Q: The site on the toxin CcdB from Alphaproteobacteria mixes nonpolar strand residues with loops that expose backbone groups and charges. How does a nanobody cover the greasy parts while satisfying the polar ones?

The target sequence is: MARFDVHRLKGAPDLLVVNVQAEFLDHLGSRVVVPLAPLGSVRQEVFSTLKPEIEVGGEPYILSTPDLGAALLSEFGEYVANVEARYRDDITRALDVLLTGF

The starting nanobody is: QLQLQESGPGLVKPSETLSLTCTVSGGFINFRWFAWGWIRQPPGKGLEWIGDIDHSGSTNYNPSLENRVTISVDTSKNQFSLKLSSVTAADTAVYYCARRILAYDPPRGSDVRGQGTLVTVSS

This is the structural model for those sequences.
């Protein structure tokens, strides 16, 4: 699997996650992922630098950056898409805001 | 496939404690992205959210019930449970266990639900 791949998780096929872990660290047994929330599932938030819009398969999602966590390689299910070409900078900026404030 | 199955007594006496268990198969209960909870539907009425518990043990209860509700998890059995104390006839309902995705706002975040089990409170 590659950085910026979107996957389903085996225990939660409706939940999409984005792999945000640096590929240099692909020897590790886990990946840092960020869940994607469908736009209609979140009431108070519209898009922001911390929580950008990510379109996957023609559907809009919010990158729930504060909800990032580790997933074991064994927990990854179906590959859905790679969003690097369109969203690399937006995702990187969201992580920078979360982790450094900038 | 994720499946949730309710189990427990269908009849409970007034003033006693209603106790239900939900068995989760096809998924792990301790995933950080989920909360596990209970919903009920009294006869002829709409669905009422009871509460949920997440992987850290953090609970969130309906304020109208919170004095009587305990939700707990047994990760070794991949189960979570409901205890509702001091029941009356008003607690007669179909009880459902459910999974909520934490990134989604309740109550819209409930994405999987069990079949439901009728619990009757009667002498």
């Amino acid at each position: 699997m590659a950085r910026f791949d979107v996957h389903r998780l085996k225990g939660a096929p409706d939940l999409l996650v984005v792999n945000v872990q640096a590929e240099f660290l692909d020897h590790l047994g886990s990946r840092v992922v960020v869940p994607l929330a469908p736009l209609g599932s979140v009431r108070q938030e519209v898009f922001s630098t911390l929580k950008p819009e990510i379109e996957v398969g023609g559907e809009p999602y919010i990158l729930s950056t504060p909800d990032l966590g580790a997933a074991l390689l064994s927990e990854f299910g179906e590959y859905v898409a790679n969003v690097e070409a369109r969203y690399r900078d937006d995702i990187t900026r969201a992580l920078d805001v979360l982790l450094t404030g900038f | 496939q994720l499946q949730l199955q309710e189990s427990g007594p269908g009849l409970v006496k007034p003033s006693e404690t209603l106790s239900l268990t939900c068995t989760v198969s096809g998924g792990f209960i301790n995933f950080r992205w989920f909360a596990w909870g209970w919903i009920r539907q009294p006869p002829g009425k709409g669905l009422e959210w009871i509460g949920d518990i997440d992987h850290s043990g953090s609970t969130n209860y309906n304020p109208s019930l919170e004095n009587r509700v305990t939700i707990s998890v047994d990760t070794s059995k991949n189960q979570f449970s409901l205890k509702l104390s001091s029941v009356t006839a008003a607690d007669t309902a179909v009880y459902y266990c459910a999974r909520r995705i934490l990134a989604y706002d309740p109550p819209r975040g409930s994405d999987v639900r069990g079949q439901g089990t009728l619990v009757t409170v009667s002498s």

A: Comparing variants helps, each against the best design so far, called the reference. All structures and binding effects here are computed, and none is measured. Numbering runs sequentially along each chain, without an antibody scheme.

Q: Round one is Arg32Tyr, in the binder's CDR1 loop, where the arginine rests against the target's Gly69. What happens?

A: Predicted binding is about the same, so the starting design remains the reference. The tyrosine only grazes the target's Ala70, and the binder's Phe31 loses contact with the target's Glu75.

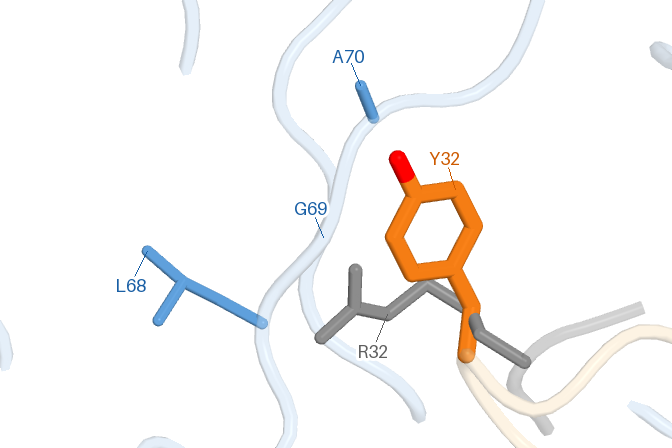
Arg32Tyr is shown near Leu68, Gly69 and Ala70, with the old side chain gray, the new one orange and target residues blue. In every panel, a dashed line is a polar contact in that particular model; some don't hold up in repeat predictions, and the text doesn't count them.

Q: In CDR3, the binder's Arg108 touches the target's Ser41 and hydrogen-bonds to its Gly40 backbone. What does Arg108Tyr do?

A: The modelled interaction gets stronger, and this variant becomes the reference. Tyrosine gives up the hydrogen bond but still lies against Ser41. A ring may cover that surface with less loss of freedom than a flexible arginine.

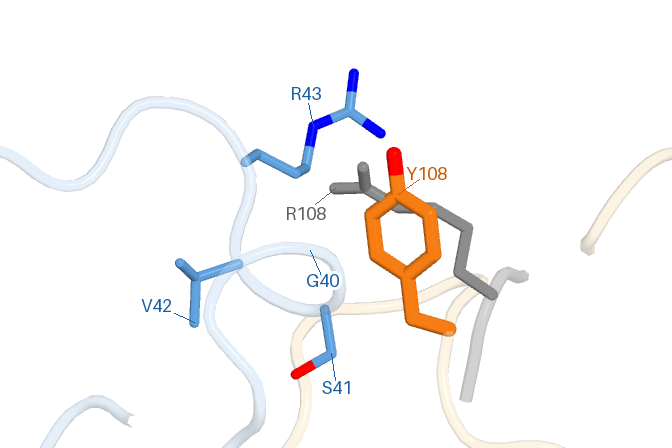
Arg108Tyr is shown beside the target's Gly40, Ser41, Val42 and Arg43.

Q: The binder's Tyr104, also in CDR3, sits on the target's Ala37, Pro38 and Ser41. How does Tyr104Lys fare?

A: It is predicted to weaken binding and is dropped. Lysine meets the target's Pro66 instead, the nanobody shifts, and its Arg99 loses a hydrogen bond to the target's Gly11 backbone. Lysine seems unable to hold the loop in place.

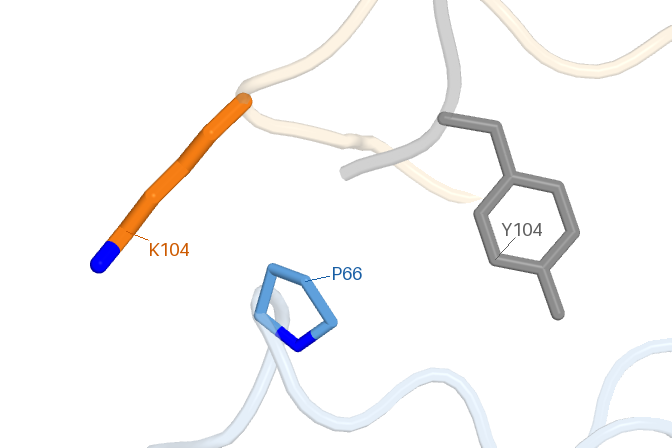
Tyr104Lys is shown near the target's Pro66, with the old binder laid onto the new pose.

Q: What about Phe31Arg in CDR1, where the ring lies against the target's Glu75?

A: That replacement is computed to be favorable and joins Tyr108 in the reference. Arginine forms a salt bridge with Glu75 and a hydrogen bond to the target's Lys10 backbone. A positive hydrogen-bond donor probably suits this acidic spot better than a nonpolar ring.

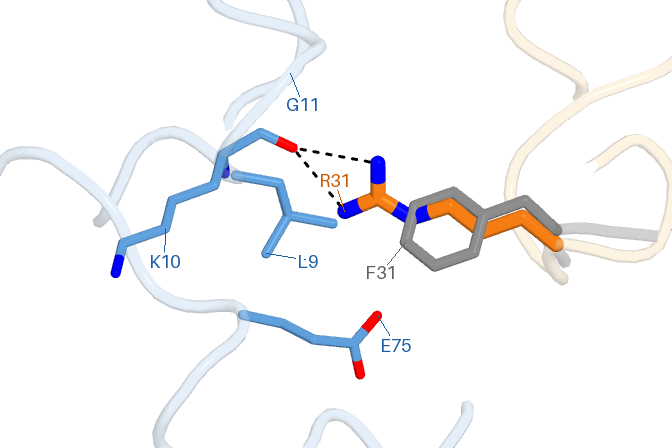
Phe31Arg is shown with the target's Leu9, Lys10, Gly11 and Glu75.

Q: The binder's Tyr104 now hydrogen-bonds to the target's Asp14 backbone, besides touching Ala37, Pro38 and Ser41. What follows from Tyr104Asn?

A: The modelled interaction is essentially unchanged, and tyrosine stays. Asparagine touches and hydrogen-bonds to the target's Ser41, which may offset the loss of the ring's other contacts.

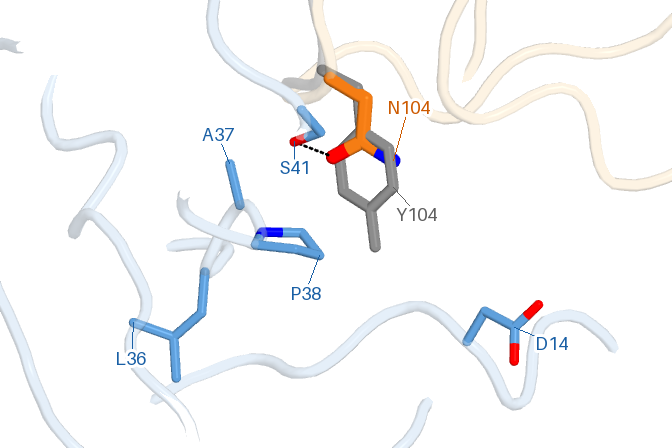
Tyr104Asn is shown with the target's Asp14, Ala37, Pro38 and Ser41.

Q: The binder's Phe34, in CDR1, presses on the target's Ala12. What is the effect of Phe34Leu?

A: The modelled interaction gets much weaker, so phenylalanine is kept. Leucine hardly reaches Ala12, and the binder's Ile101 loses contact with the target's Asp14. Being nonpolar is apparently not enough here without the ring's reach and shape.

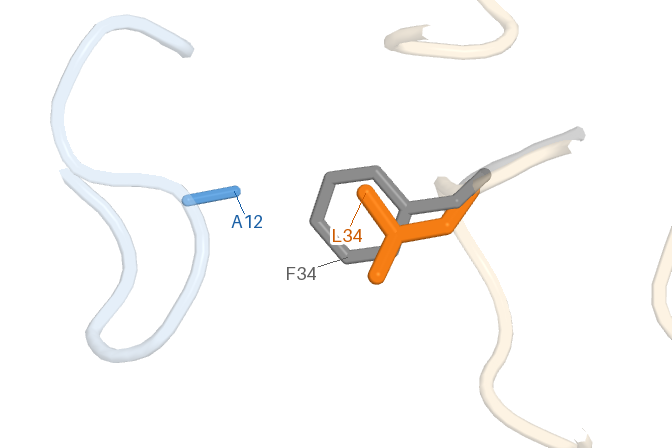
Phe34Leu is shown next to the target's Ala12.

Q: And Tyr104Asp, replacing the ring that meets the target's Asp14, Ala37, Pro38 and Ser41?

A: It is computed to be highly unfavorable and is set aside. No reliable bound arrangement emerges, so contacts cannot explain the result. One possibility is that a charge held so near the backbone is harder to accommodate than asparagine's neutral amide.

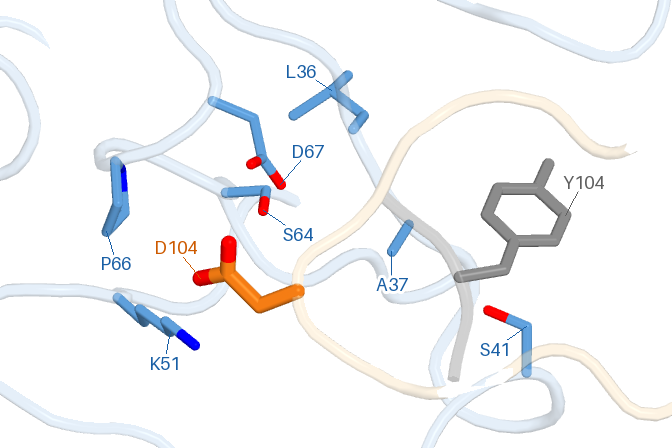
Tyr104Asp is shown laid onto the earlier design's pose, near target residues including Ala37, Ser41, Pro66 and Asp67.

Q: Ile101Leu/Asp111Gly changes two CDR3 positions. The isoleucine contacts the target's Asp14 and Leu15, while the aspartate just brushes its Ala12. What is the result?

A: The pair is predicted to weaken binding greatly, and neither is kept. Leucine meets the target's Ala37, and glycine has no lasting contact. The nanobody shifts: its Arg99 gains a salt bridge with the target's Asp14, but its Asp105 loses a backbone hydrogen bond with the target's Ser41. That rearrangement may be the cost, though neither replacement can be blamed alone.

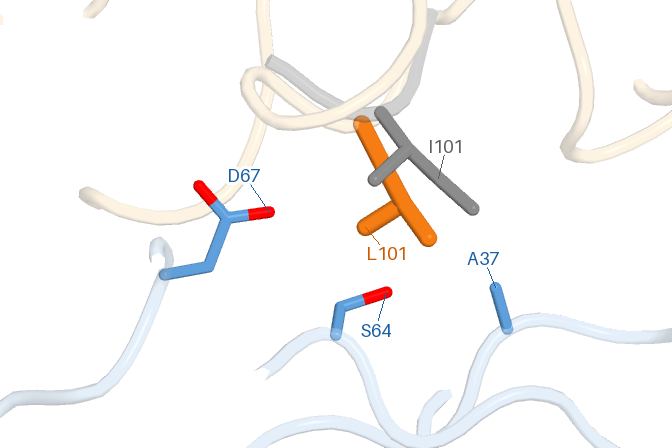
Ile101Leu is shown near the target's Ala37, Ser64 and Asp67, with the old binder laid onto the new pose.

Q: The binder's Asp105, in CDR3, pairs backbone to backbone with the target's Ser41, touches Val42 and hydrogen-bonds to the Arg43 backbone. What does Asp105Pro do?

A: The modelled interaction gets weaker, and the reference stands. Proline touches Ser41 and Val42 but makes neither hydrogen bond, probably because it lacks both a backbone NH and a polar side chain.

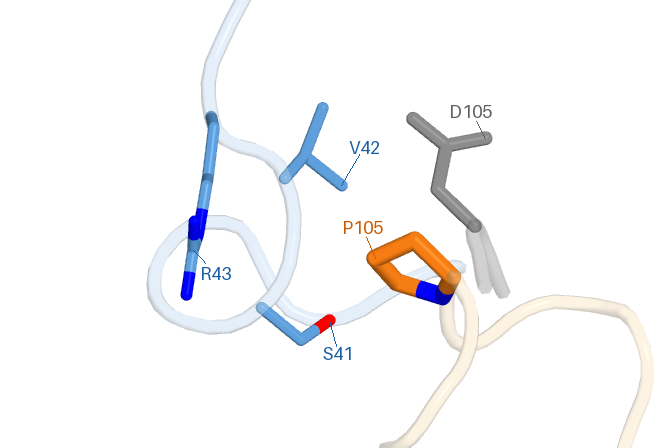
Asp105Pro is shown with the target's Ser41, Val42 and Arg43.

Q: How about Asp105Ile, against that same stretch of target loop?

A: This is computed to be very unfavorable, so aspartate remains. Isoleucine keeps the backbone pairing with the target's Ser41 and leans on Val42 and Arg43, but the hydrogen bond to Arg43 is gone. Nonpolar contact seems a poor substitute for it.

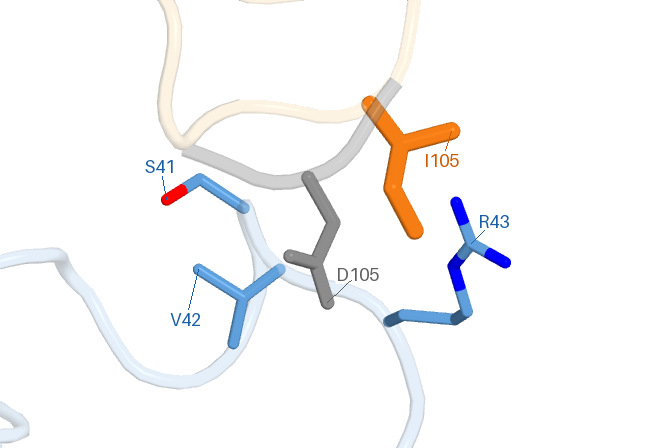
Asp105Ile is shown beside the target's Ser41, Val42 and Arg43.

Q: The binder's Arg31 has its salt bridge to the target's Glu75 and its bond to the Lys10 backbone. What happens with Arg31Tyr?

A: Binding is predicted to weaken, and arginine is retained. Tyrosine touches the target's Leu9, Gly11, Ala12 and Glu75, and hydrogen-bonds to Glu75. Broader contact and a neutral hydrogen bond apparently do not repay the lost charge pair.

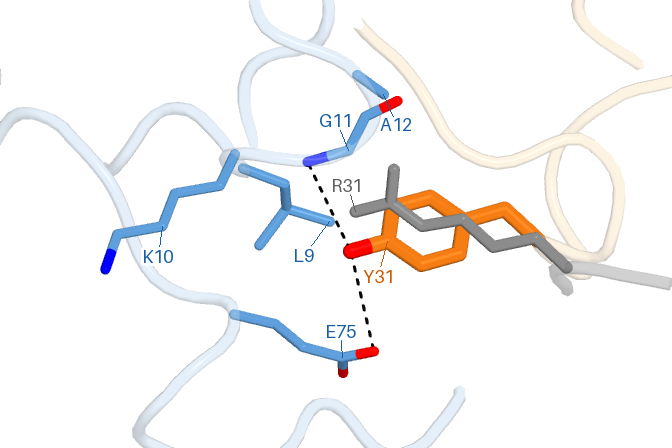
Arg31Tyr is shown with the target's Leu9, Lys10, Gly11, Ala12 and Glu75.

Q: What of Asp105Leu, where the aspartate bonds to the target's Ser41 and Arg43?

A: The modelled interaction gets far weaker, and leucine is not adopted. Like isoleucine, it preserves the Ser41 pairing and touches Val42 and Arg43 without the Arg43 hydrogen bond. The similar result from differently branched side chains suggests that polarity matters here.

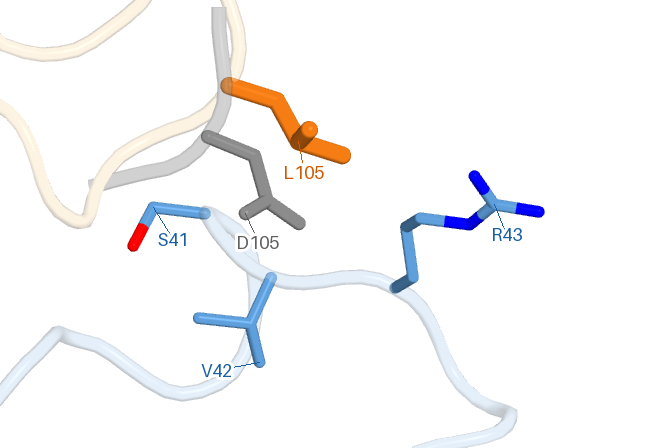
Asp105Leu is shown against the target's Ser41, Val42 and Arg43.

Q: Tyr104Glu replaces the tyrosine that spans the target's Asp14, Ala37, Pro38 and Ser41. How does it compare?

A: It is computed to be roughly neutral, leaving the reference as it is. Glutamate touches the target's Pro38 and Ser41 and, like asparagine, hydrogen-bonds to Ser41. Negative charge alone therefore cannot explain the aspartate result; glutamate's extra length may let it place that charge more comfortably.

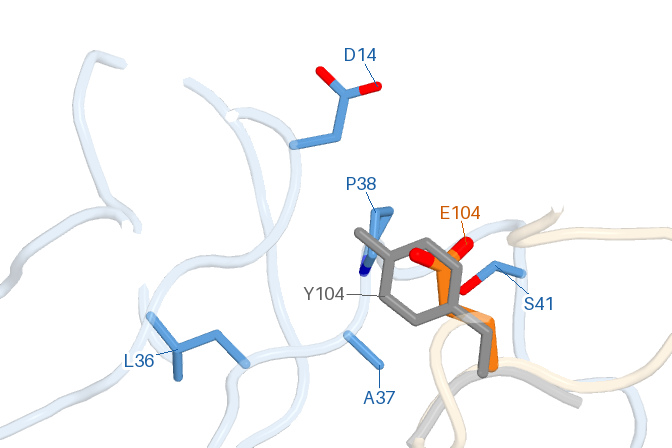
Tyr104Glu is shown with the target's Asp14, Ala37, Pro38 and Ser41.

Q: The binder's Tyr108 rests on the target's Ser41. What comes of Tyr108Gly?

A: It is predicted to weaken binding, so the ring stays. Glycine makes no persistent contact, and the binder's Asp105 loses touch with the target's Val42. The ring may both cover Ser41 and steady the neighboring loop residues.

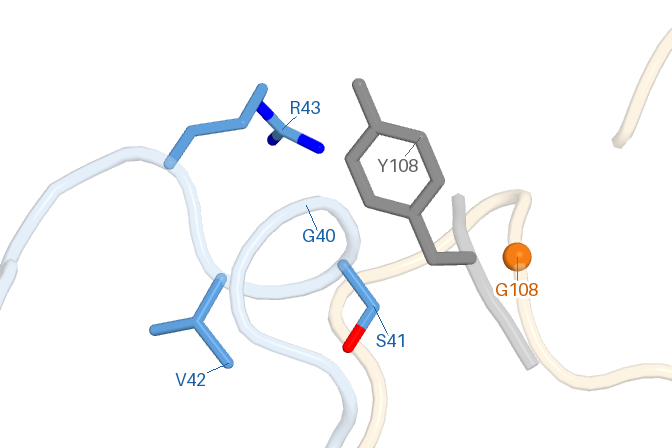
Tyr108Gly is shown near the target's Gly40, Ser41, Val42 and Arg43.

Q: And Tyr108Asp, at the same spot over the target's Ser41?

A: The computed effect is strongly unfavorable, and the variant is dropped. Aspartate finds no stable partner, while the binder's Asp105 loses both its contact with the target's Val42 and its bond to Arg43. That added disruption may explain why it costs more than glycine.

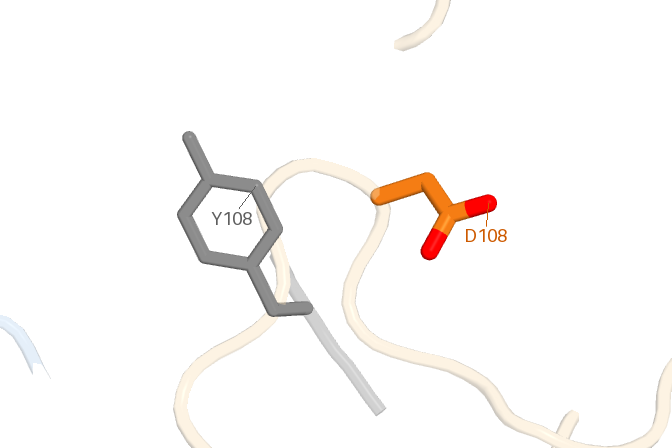
Tyr108Asp is shown with the old binder laid onto the new pose and no target residue close enough to draw.

Q: Asp105Lys reverses the charge beside the target's Ser41, Val42 and Arg43. What is predicted?

A: The modelled interaction gets weaker, and aspartate is kept. Lysine touches Val42 but makes neither hydrogen bond. All the replacements at this position lose the Arg43 bond, a likely shared cause, though the contacts do not explain why lysine and proline cost less than isoleucine and leucine.

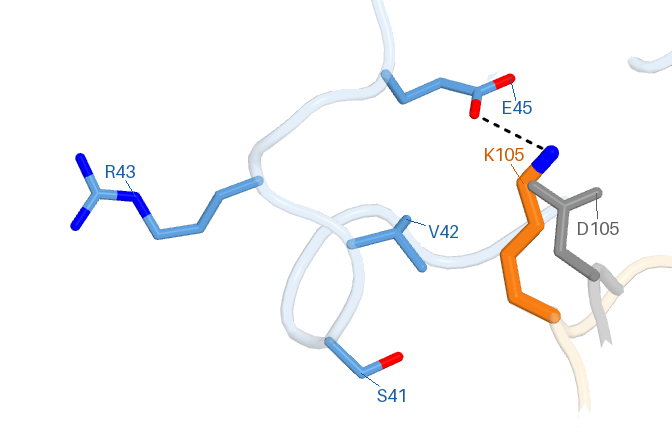
Asp105Lys is shown with the target's Ser41, Val42, Arg43 and Glu45.

Q: In CDR1, the binder's Phe28 has no regular contact with the target, and Arg32 lies on the target's Gly69. What does Phe28Ser/Arg32Ile do?

A: Together they are predicted to strengthen binding, and both enter the reference. Serine stays out of contact, and isoleucine still covers Gly69. The binder's Trp33 gains contact with the target's Asp67 and Ala71, plus a hydrogen bond to the Asp67 backbone. Better seating of the tryptophan may help, although that bond also appears in variants with weaker predicted binding. Neither replacement can be credited separately.

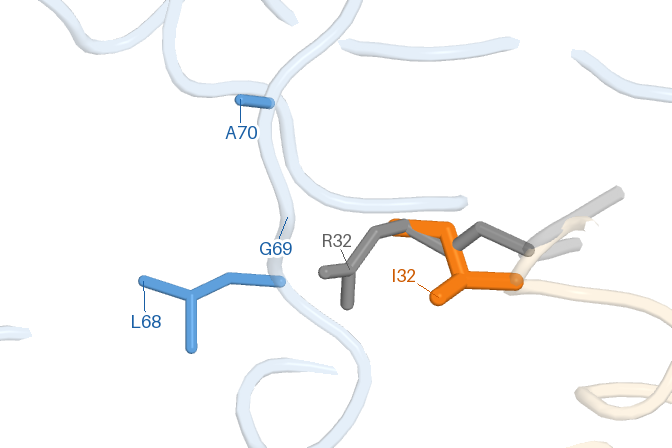
Arg32Ile is shown beside the target's Leu68, Gly69 and Ala70.

Q: The binder's Arg31 now touches the target's Leu9 as well as bonding to Lys10 and Glu75. How does Arg31Leu fare?

A: Predicted binding weakens sharply, so arginine remains. Leucine touches only the target's Gly11, and the binder's Trp33 and Phe34 lose contact with the target's Asp67 and Leu9, respectively. As with phenylalanine and tyrosine, the missing positive charge is a plausible cause.

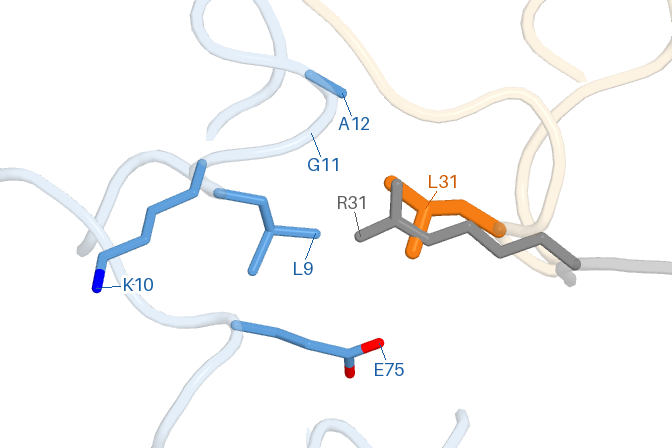
Arg31Leu is shown with the target's Leu9, Lys10, Gly11, Ala12 and Glu75.

Q: The binder's Ile101 lies against the target's Asp14 and Leu15. What happens with Ile101Phe?

A: The modelled interaction gets stronger, making this the reference. Phenylalanine keeps both contacts and also reaches the target's Ala12. The backbone of the binder's Pro106 gains a hydrogen bond to the target's Arg43, while the binder's Tyr104 loses its bond to Asp14 and its Phe34 leaves Leu15. The larger ring probably fills this surface more completely.

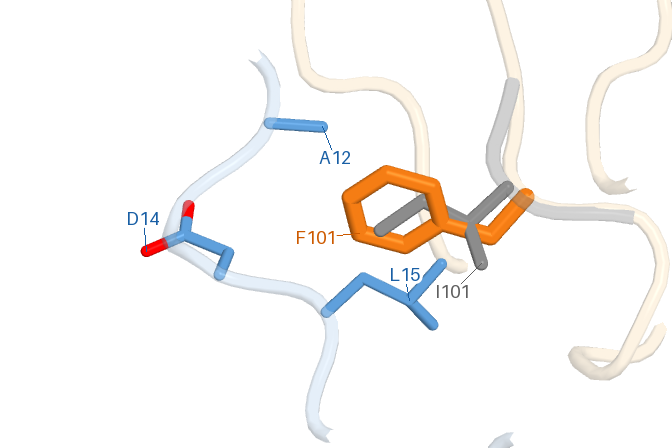
Ile101Phe is shown with the target's Ala12, Asp14 and Leu15.

Q: Which design ranks highest overall?

A: The one carrying Phe28Ser/Phe31Arg/Arg32Ile/Ile101Phe/Arg108Tyr. Its predicted binding is far stronger than that of the starting design, and its interface is modelled with confidence.

Its sequence is: QLQLQESGPGLVKPSETLSLTCTVSGGSINRIWFAWGWIRQPPGKGLEWIGDIDHSGSTNYNPSLENRVTISVDTSKNQFSLKLSSVTAADTAVYYCARRFLAYDPPYGSDVRGQGTLVTVSS

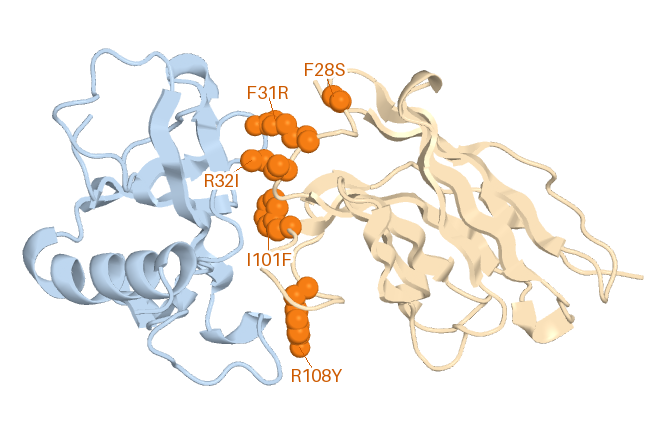
The whole final complex is shown with the target pale blue, the binder pale orange and the side chains that differ from the start as orange spheres.

Q: So what does this target want from a binder?

A: In CDR1, the predictions favor arginine at 31 to pair with the target's Glu75, and phenylalanine at 34 over its Leu9 and Ala12. Serine at 28 and isoleucine at 32 are supported only as a pair. The binder's Trp33 covers the target's nonpolar strand surface and its Arg99 bonds to the target's Gly11 backbone, though neither is varied here.

In CDR3, they favor phenylalanine at 101 over the target's Ala12, Asp14 and Leu15, aspartate at 105 to hold the backbone of its Ser41 and Arg43, and tyrosine at 108 against Ser41. Binder position 104 accepts tyrosine, asparagine or glutamate, all of which reach Ser41.

They disfavor lysine or aspartate at 104, uncharged residues at 31, leucine at 34, and glycine or aspartate at 108. At 105 they disfavor proline, lysine and especially isoleucine or leucine, since the target's backbone there appears to need a hydrogen-bonding partner more than a nonpolar cover.